# A nanobody for the C-terminal strand and tail of an *Arenimonas maotaiensis* acyltransferase

## The site and the starting interface

The target is an acyltransferase from *Arenimonas maotaiensis*. The chosen site poses a mixed chemical problem. Its middle is greasy: L94, V106 and M109, with P95 and Y96 alongside. Its surroundings are polar and charged: R76, K79, K91 and R108 carry positive charge, D92 and E112 carry negative charge, and N111 is polar but neutral. A binder has to cover the greasy middle without giving up partners for the charges around it.

Structures and binding outcomes alike were computed from modelled complexes of target and binder; nothing here was measured.

Target sequence: MGKECSLNPYSIIHGSGGVVIGDYVRIGSHVIFVSANHVFDQVDVPIHFQGIESKGIIVEDDVWIGGGVTVLDGVRIGKGSVIAAGAVVNKDVLPYSIVGGVPAKVIRMRNE

The binder is a nanobody, a single antibody domain with three variable loops, CDR1 to CDR3. Residues are numbered sequentially along each chain, not by an antibody scheme.

Starting nanobody: EVQLVESGGGLVQAGGSLRLSCVASGIDVSSAWMAWYRQPPGNERDWVATIHKDSTLYADSVKGRFTVSRDNAKNTLYLQMNSLEPEDTATYYCWDDDNQIWGQGTLVTVSS

The predicted pose of the binder on its target:
Amino acid sequence: MGKECSLNPYSIIHGSGGVVIGDYVRIGSHVIFVSANHVFDQVDVPIHFQGIESKGIIVEDDVWIGGGVTVLDGVRIGKGSVIAAGAVVNKDVLPYSIVGGVPAKVIRMRNE
Amino acid sequence: EVQLVESGGGLVQAGGSLRLSCVASGIDVSSAWMAWYRQPPGNERDWVATIHKDSTLYADSVKGRFTVSRDNAKNTLYLQMNSLEPEDTATYYCWDDDNQIWGQGTLVTVSS
Repeated sequence: MGKECSLNPYSIIHGSGGVVIGDYVRIGSHVIFVSANHVFDQVDVPIHFQGIESKGIIVEDDVWIGGGVTVLDGVRIGKGSVIAAGAVVNKDVLPYSIVGGVPAKVIRMRNE
Repeated sequence: EVQLVESGGGLVQAGGSLRLSCVASGIDVSSAWMAWYRQPPGNERDWVATIHKDSTLYADSVKGRFTVSRDNAKNTLYLQMNSLEPEDTATYYCWDDDNQIWGQGTLVTVSS
């Protein structure tokens, strides 16, 4: 975890891929980082038997993650972005964007 | 199927200019969240610029020197690069944020 970060209570890092957190990151309460996925590509094999992928999660500098956010494996949250409360982040977040929703989508740029 | 094809890279002396193109298919660049990234030799991909409709944002390292634009009739995104420096040497990639798709990249080499 980088410099001048905050992690509020009840936030969880789950998964073997880990989470790399940059500087000046603000993380709200009840944020869940899930740094692994079950493989499920073969529809005729039970998911339990298809294995796990662990790509990890990267949170760049100057990011604000609102409360109740879930961040999924393989995601890079770009520098200076804002994740609105309650969002599910299932793909990379552009630097300096504000994203929200389930799944998260870009709402606007911070300078708009 | 979304496809992005970059072109316009090449060798240029410091202080020079280049314009990169990214021809898109399967998306409408007039409404998509699009970006340019670059990957210097031996380094990670770095964000360069984002464009959505009439809004643009640039990384500090390129602000004032690079301009992103598009031609909606040709479904093409451009990156005008002026006052090039050796540190701008990289493979430049076009990015479609909605579909999370990269182009194949175009190499820019800036010689001193």

In the starting model, W33 in CDR1 lay across target residues L94, V106, R108 and M109. In CDR2, T50 rested against M109, S55 hydrogen-bonded to E112, and L57 met Y96 and M109. In CDR3, D97 sat against L94, the backbone of D98 hydrogen-bonded to K91, and the side chain of Q100 hydrogen-bonded to the backbone of D92. Two framework residues also took part: E44 formed a salt bridge with R76, and W47 covered P95 and Y96.

## CDR1 and the facing edge of CDR2

The first round combined two mutations, A35→V in CDR1 and S55→N in CDR2. The pair scored far below the starting design, which remained the running best. A35 had made only slight contact with L94, while S55 had both touched and hydrogen-bonded to E112. The model gave no reliable placement for the variant, so there were no new contacts to compare. Both new side chains are larger than the old ones, and crowding is a possible reason, but the round cannot say which mutation did the harm.

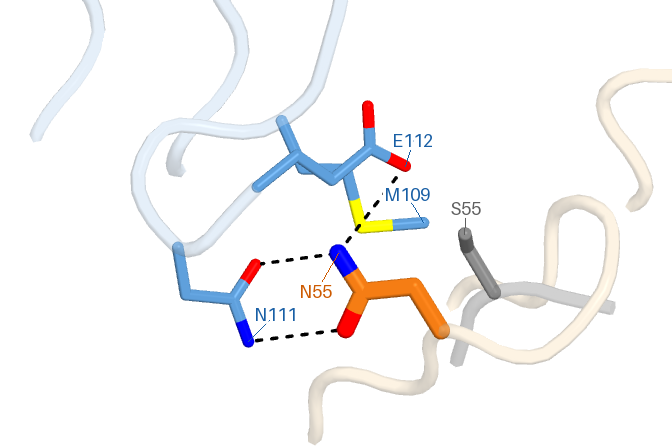
S55→N in close-up, with the old side chain in gray, the new one in orange, and target residues M109, N111 and E112 in blue. Throughout, dashed lines are the polar contacts of just the one model drawn; the text counts only contacts that most of the models share.

The second round paired W33→M in CDR1 with L57→A in CDR2. It scored above the starting design, and both mutations were carried forward in the new running best. M33 still covered L94, V106 and M109, giving up only R108. A57 kept Y96 but lost M109. Other binder residues gained contacts: A35 now rested against L94, H52 hydrogen-bonded to E112, and D60 formed a salt bridge with K79. The hydrogen bond from Q100 to D92 was lost, leaving Q100 against K91. One inference is that two smaller side chains let the nanobody settle where its polar residues found partners. The mutations came together, so neither can claim the gain.

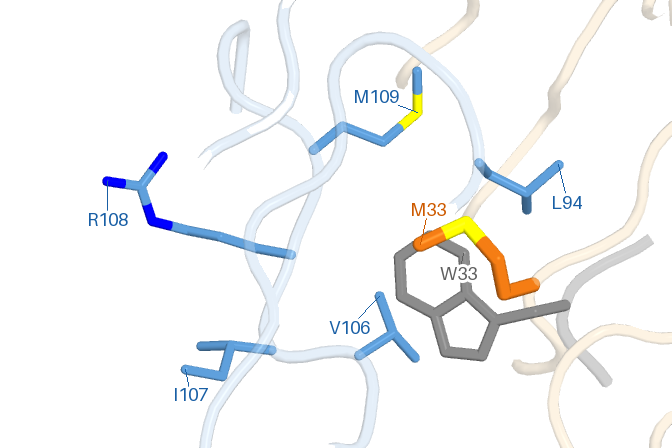
W33→M in close-up, with target residues L94, V106, I107, R108 and M109.

## The CDR2 loop and residue 97 of CDR3

Next came S55→G in CDR2 with D97→N in CDR3. Predicted binding was reduced, and the running best stayed as it was. S55 had been resting against M109 and E112; G55 made only a faint contact with M109. N97 kept its place against L94. The hydrogen bond between H52 and E112 also disappeared. Glycine has no side chain to fill the space at position 55, which probably contributed, but a cost from removing the charge at position 97 cannot be excluded.

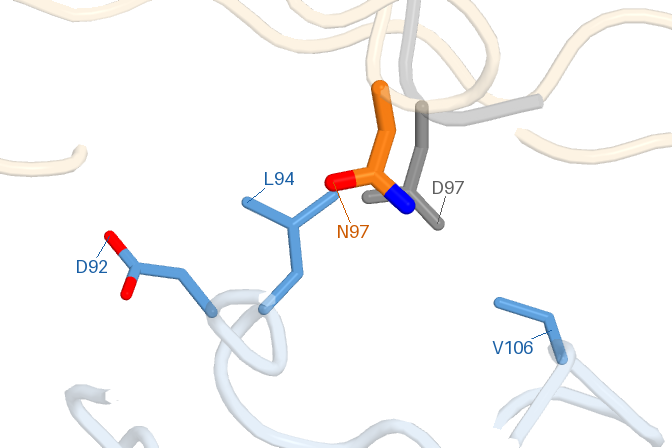
D97→N in close-up, with target residues D92, L94 and V106.

D97→M was then tried alone. It scored far below the running best and was dropped. On contacts near the mutation, the new side chain looked productive: M97 reached V93, L94 and V106, where D97 had met only L94. M33 also gained S97 of the target, W95 gained D92, and Q100 regained its hydrogen bond to the backbone of D92. Against that, two salt bridges vanished, E44 with R76 and D60 with K79. The likely reading is that extra greasy contact did not repay the lost charge pairing.

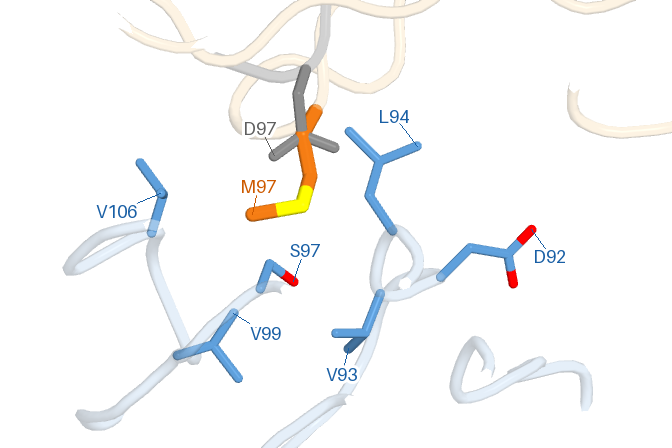
D97→M in close-up, with target residues D92, V93, L94, S97, V99 and V106.

The following round changed T50→L in CDR2. Predicted binding was reduced by a wide margin, so T50 was kept. This threonine sat against M109. With leucine the model could not settle on a trustworthy position, and no contacts could be read. A greasy side chain should not in itself offend methionine, so leucine's greater bulk is the more plausible problem.

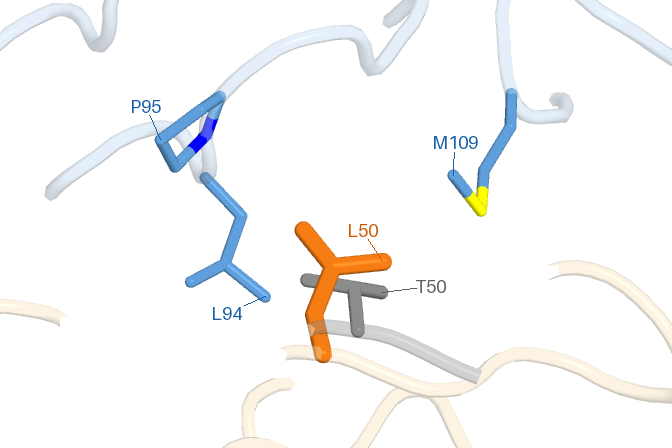
T50→L in close-up, with target residues L94, P95 and M109.

T56→I, also in CDR2, scored below the running best, though not drastically, and was not kept. The hydrogen bond from residue 56 to N111 survived, as might be expected, since it comes from the binder's backbone and not from the side chain that changed. The recorded loss was distant: the salt bridge between E44 and R76. Isoleucine gave up threonine's polar group without gaining a listed contact, but the contacts explain the drop only in part.

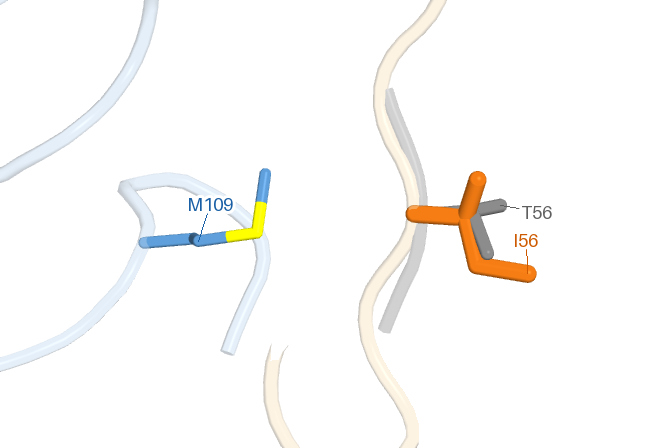
T56→I in close-up, with target residue M109.

Position 55 was then changed again, as S55→K, together with D97→T. The pair scored far below the running best, which stood unchanged. K55 still touched E112 but lost M109, and no salt bridge appeared despite the opposite charges. T97 moved its contact from L94 to V106, and the salt bridge between D60 and K79 was lost. Apparently a positive charge near E112 was not enough by itself to secure a useful pairing. The two mutations cannot be separated.

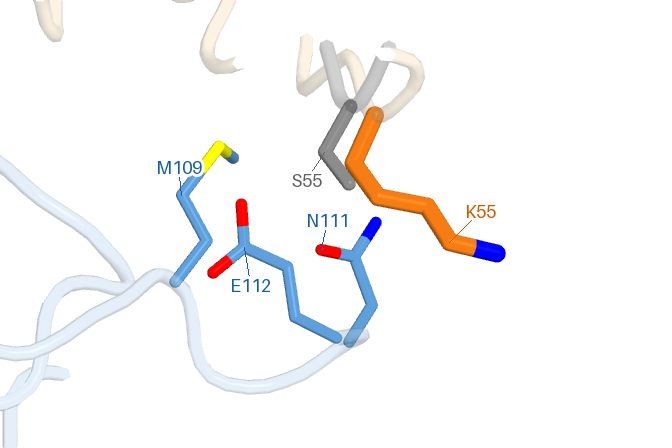
S55→K in close-up, with target residues M109, N111 and E112.

S55→F was next, combined with Q100→T in CDR3. Predicted binding was again much reduced, and neither mutation was kept. Before the change, S55 lay against M109 and E112, and Q100 lay against K91. No dependable pose came out for the variant. Phenylalanine is far bulkier than serine and may not have fitted, but the shortening of Q100 is an equally untested suspect.

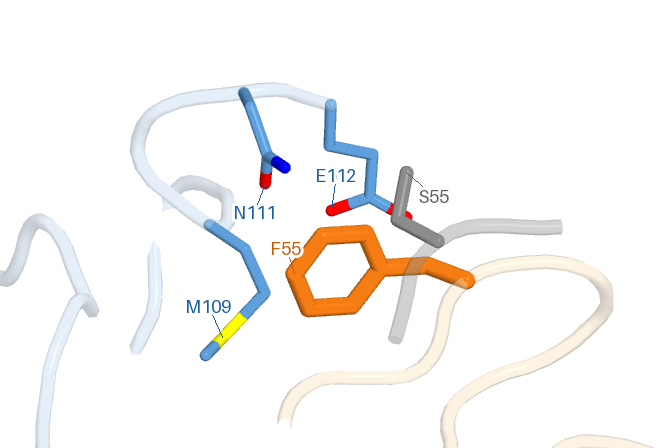
S55→F in close-up, with target residues M109, N111 and E112.

## The polar end of CDR3

D98→E changed the length of an acidic side chain in CDR3 and kept its charge. Predicted binding was essentially unchanged, and the running best was retained. D98 had made only marginal contact with V106; E98 made an equally marginal one with K91. M33 picked up a contact with S97 of the target. With the charge preserved and little contact at stake, a neutral result is reasonable.

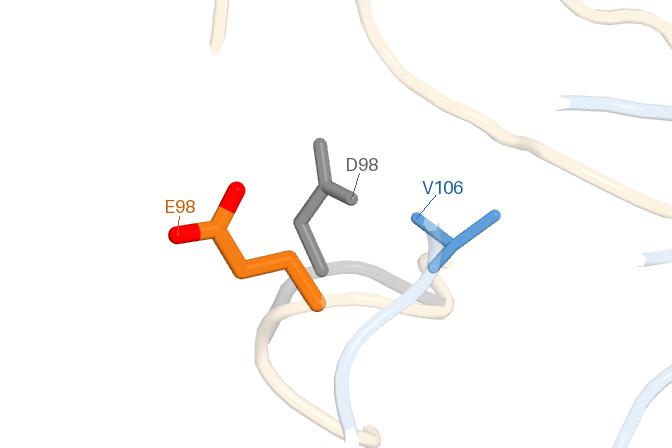
D98→E in close-up, with target residue V106.

D97→L and Q100→N were then made together. The variant scored far below the running best and went no further. The residues replaced had rested against L94 and K91 respectively. The model offered no credible arrangement of the new complex, so its contacts say nothing about the cause. Swapping an acid for a greasy side chain at position 97 had already done badly as D97→M, which makes L97 a suspect, though N100 was not tested separately.

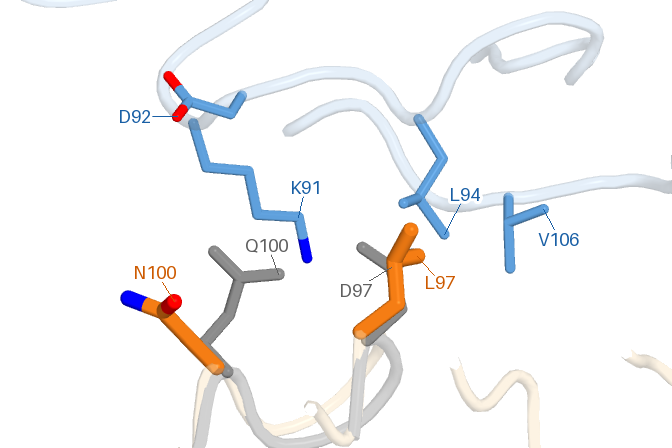
D97→L and Q100→N laid onto the earlier design's pose, with target residues K91, D92, L94 and V106.

## CDR2 along the strand and tail

T56→D and A57→G changed two neighbours in CDR2. Predicted binding was reduced, and both were discarded. The backbone of residue 56 kept its hydrogen bond to N111. At position 57, the contact with Y96 was lost and only a faint one with M109 remained; A35 also came away from L94. Losing alanine's small side chain probably weakened the cover over Y96, although the new negative charge at position 56 may have contributed.

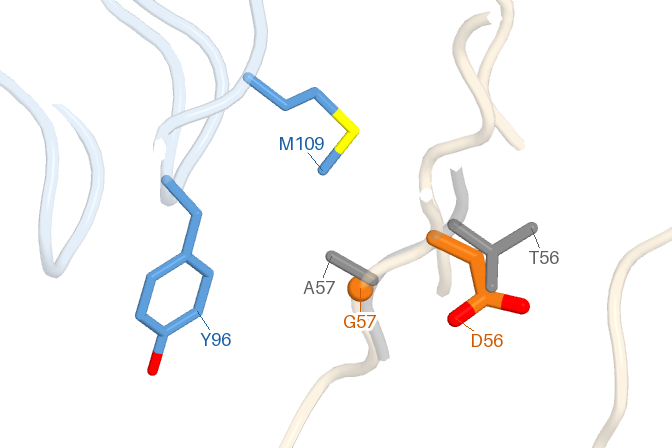
T56→D and A57→G in close-up, with target residues Y96 and M109.

S55→A was tried alone. It scored above the running best and replaced it, so A55 was carried forward beside M33 and A57. Serine had touched M109 and E112; alanine touched both and added N111. A plausible reason is that a small, nonpolar side chain suits this spot beside M109, filling space without bringing a polar group that needs a partner.

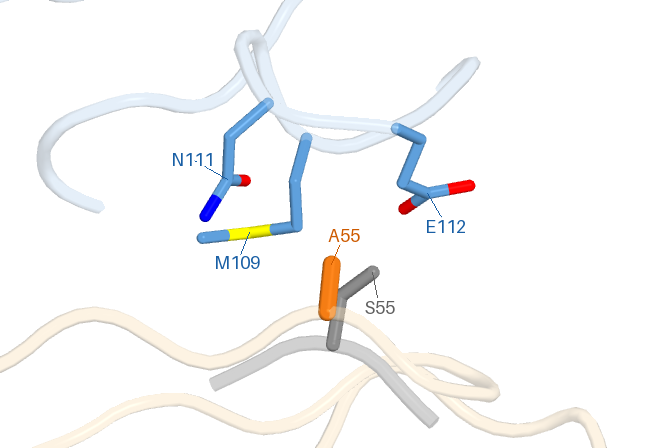
S55→A in close-up, with target residues M109, N111 and E112.

K53→R, in the same loop, left predicted binding unchanged, and K53 was retained. Both side chains are positively charged and both only grazed E112. Like charge and like contact fit a flat result.

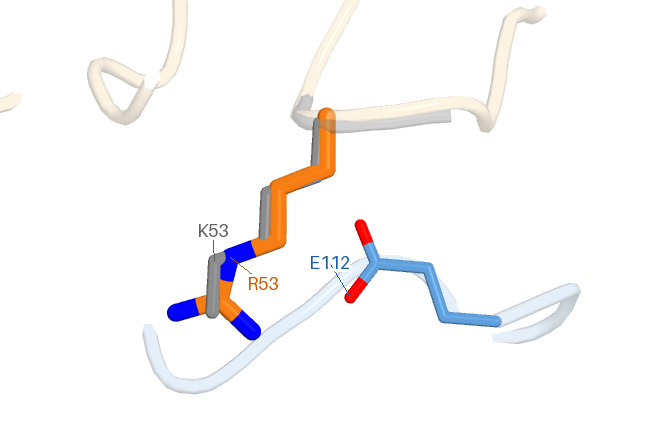
K53→R in close-up, with target residue E112.

The same mutation then returned with D28→T in CDR1. The pair also scored level with the running best, which was kept. Residue 28 had no steady contact with the target before or after. This time R53 was modelled in a salt bridge with E112, yet no gain followed. The same arginine had only grazed E112 when tried alone, so the pairing may be loose and exposed to water.

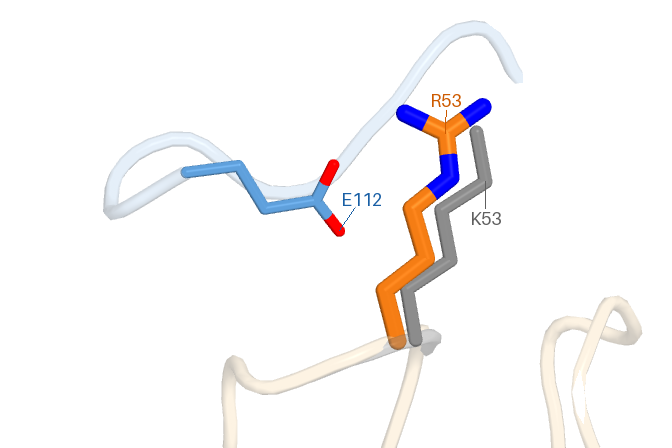
K53→R, from the round that also carried D28→T, in close-up with target residue E112.

H52→F replaced a CDR2 side chain that both touched and hydrogen-bonded to E112. Predicted binding fell far below the running best, and H52 stayed. F52 turned to a greasier surface, meeting V106, R108 and M109, but it lost E112 altogether, and A55 lost N111. The likely cost was the polar partnership with E112, which phenylalanine's side chain cannot replace.

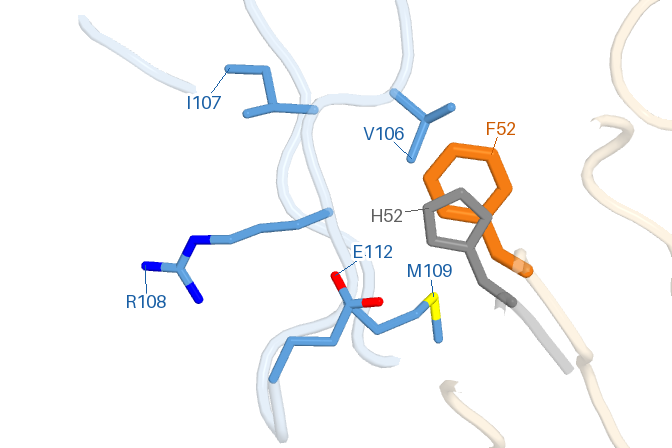
H52→F in close-up, with target residues V106, I107, R108, M109 and E112.

H52→F was also paired with A57→F. This too scored far below the running best and was rejected. A57 had been lying against Y96. The complex could not be modelled with any assurance, so its contacts are unknown. H52→F was already costly alone, which may be enough to account for the result; what F57 does by itself remains open.

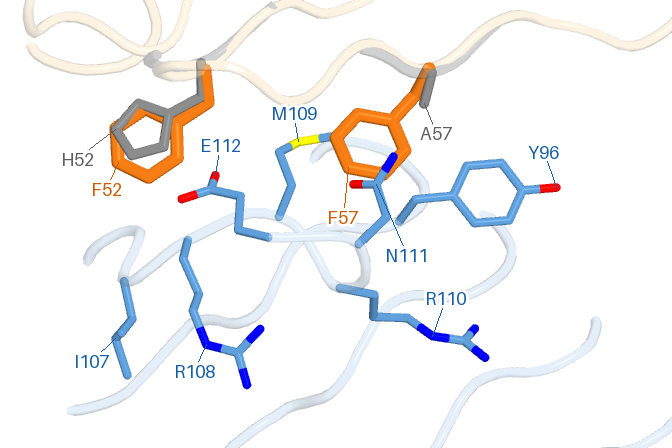
H52→F and A57→F laid onto the earlier design's pose, with target residues Y96, I107, R108, M109, R110, N111 and E112.

D54→S, at the tip of CDR2, made no difference to predicted binding, and D54 was kept. Neither side chain had a steady contact with the target, so there was little for the mutation to disturb.

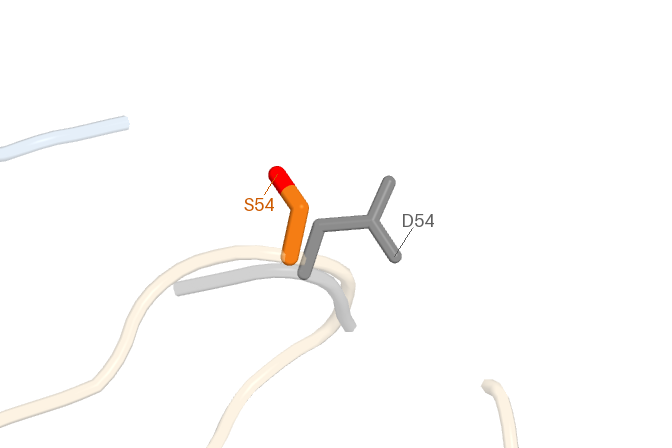
D54→S in close-up, with no target residue near enough to be drawn.

## CDR3 beside L94

D97→L and D98→G altered two adjacent acids in CDR3. The pair scored far below the running best, which was left in place. D97 had rested against L94, while D98 had only brushed V106. Once more the model gave no placement that could be relied on. Losing two negative charges beside a site rich in lysine and arginine may have hurt, but the contacts cannot confirm it or divide the blame.

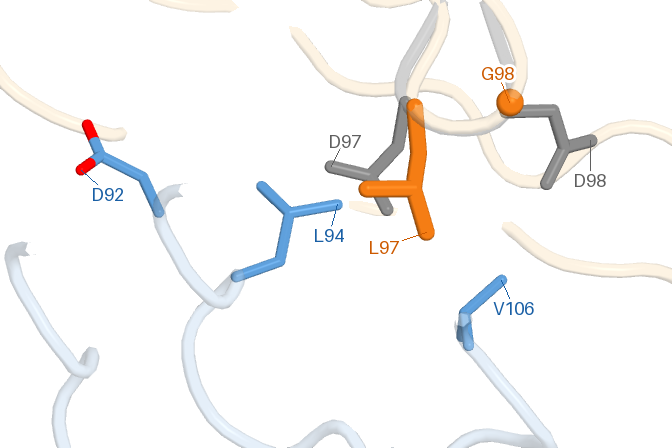
D97→L and D98→G laid onto the earlier design's pose, with target residues D92, L94 and V106.

## The resulting binder

The overall best was the design carrying W33→M, L57→A and S55→A. It scored far above the starting nanobody, and its modelled interface carried moderate confidence.

Final nanobody: EVQLVESGGGLVQAGGSLRLSCVASGIDVSSAMMAWYRQPPGNERDWVATIHKDATAYADSVKGRFTVSRDNAKNTLYLQMNSLEPEDTATYYCWDDDNQIWGQGTLVTVSS

In this model, M33 covered L94, V106, R108 and M109, with A35, Y37, W95 and D97 also against L94. W47 and A57 met Y96, T50 met M109, and A55 touched M109, N111 and E112. Polar contacts ringed this core: H52 with E112, the backbone of T56 with N111, and D60 with K79. Q100 lay against K91. The early salt bridge between E44 and R76 was no longer among the listed contacts, so its importance is uncertain.

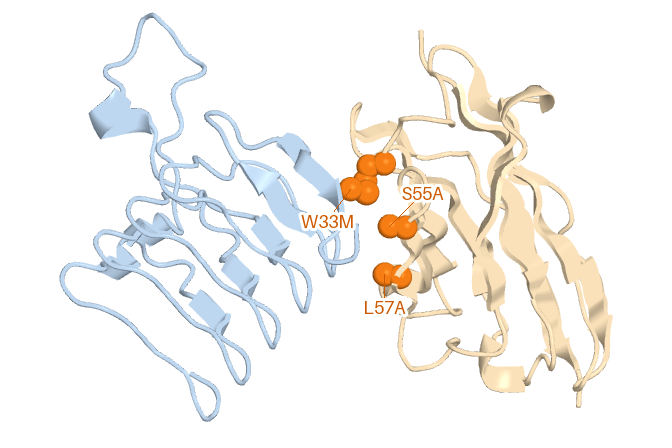
The whole final complex, with the target in pale blue, the binder in pale orange, and the side chains that differ from the start as orange spheres.

## What this target wants from a binder

The predictions favor a compact greasy core with polar contacts kept around it. Position 33 does well with a flexible, nonpolar side chain such as methionine over L94, V106 and M109, and position 57 with a small one such as alanine against Y96. Those two changes were never separated, so the preference belongs to the pair. Glycine at 57 came with a weaker result, again in company.

Position 55 has the clearest size preference. Alanine improved on serine when tested alone, while glycine, asparagine, lysine and phenylalanine all appeared in weaker combinations. Position 50 favors threonine over the bulkier leucine. Position 52 needs a polar side chain that can hydrogen-bond to E112; phenylalanine was costly there even though it found greasy contacts.

At position 97, aspartate is the safest choice. Methionine was clearly harmful alone, and asparagine, threonine and leucine occurred only in losing pairs. At position 56, the backbone contact with N111 survived both mutations, yet isoleucine alone still lowered the prediction, so threonine is worth keeping. Glutamine at position 100 is best left alone too, though its replacements were never isolated.

Positions 53 and 54 offer freedom: arginine and serine, respectively, changed little. So did glutamate at 98, though that supports only another acid there. The main thing to avoid is buying greasy contact with bulk or with lost polar partners. A mutation can look better where it sits and still weaken the predicted interface as a whole.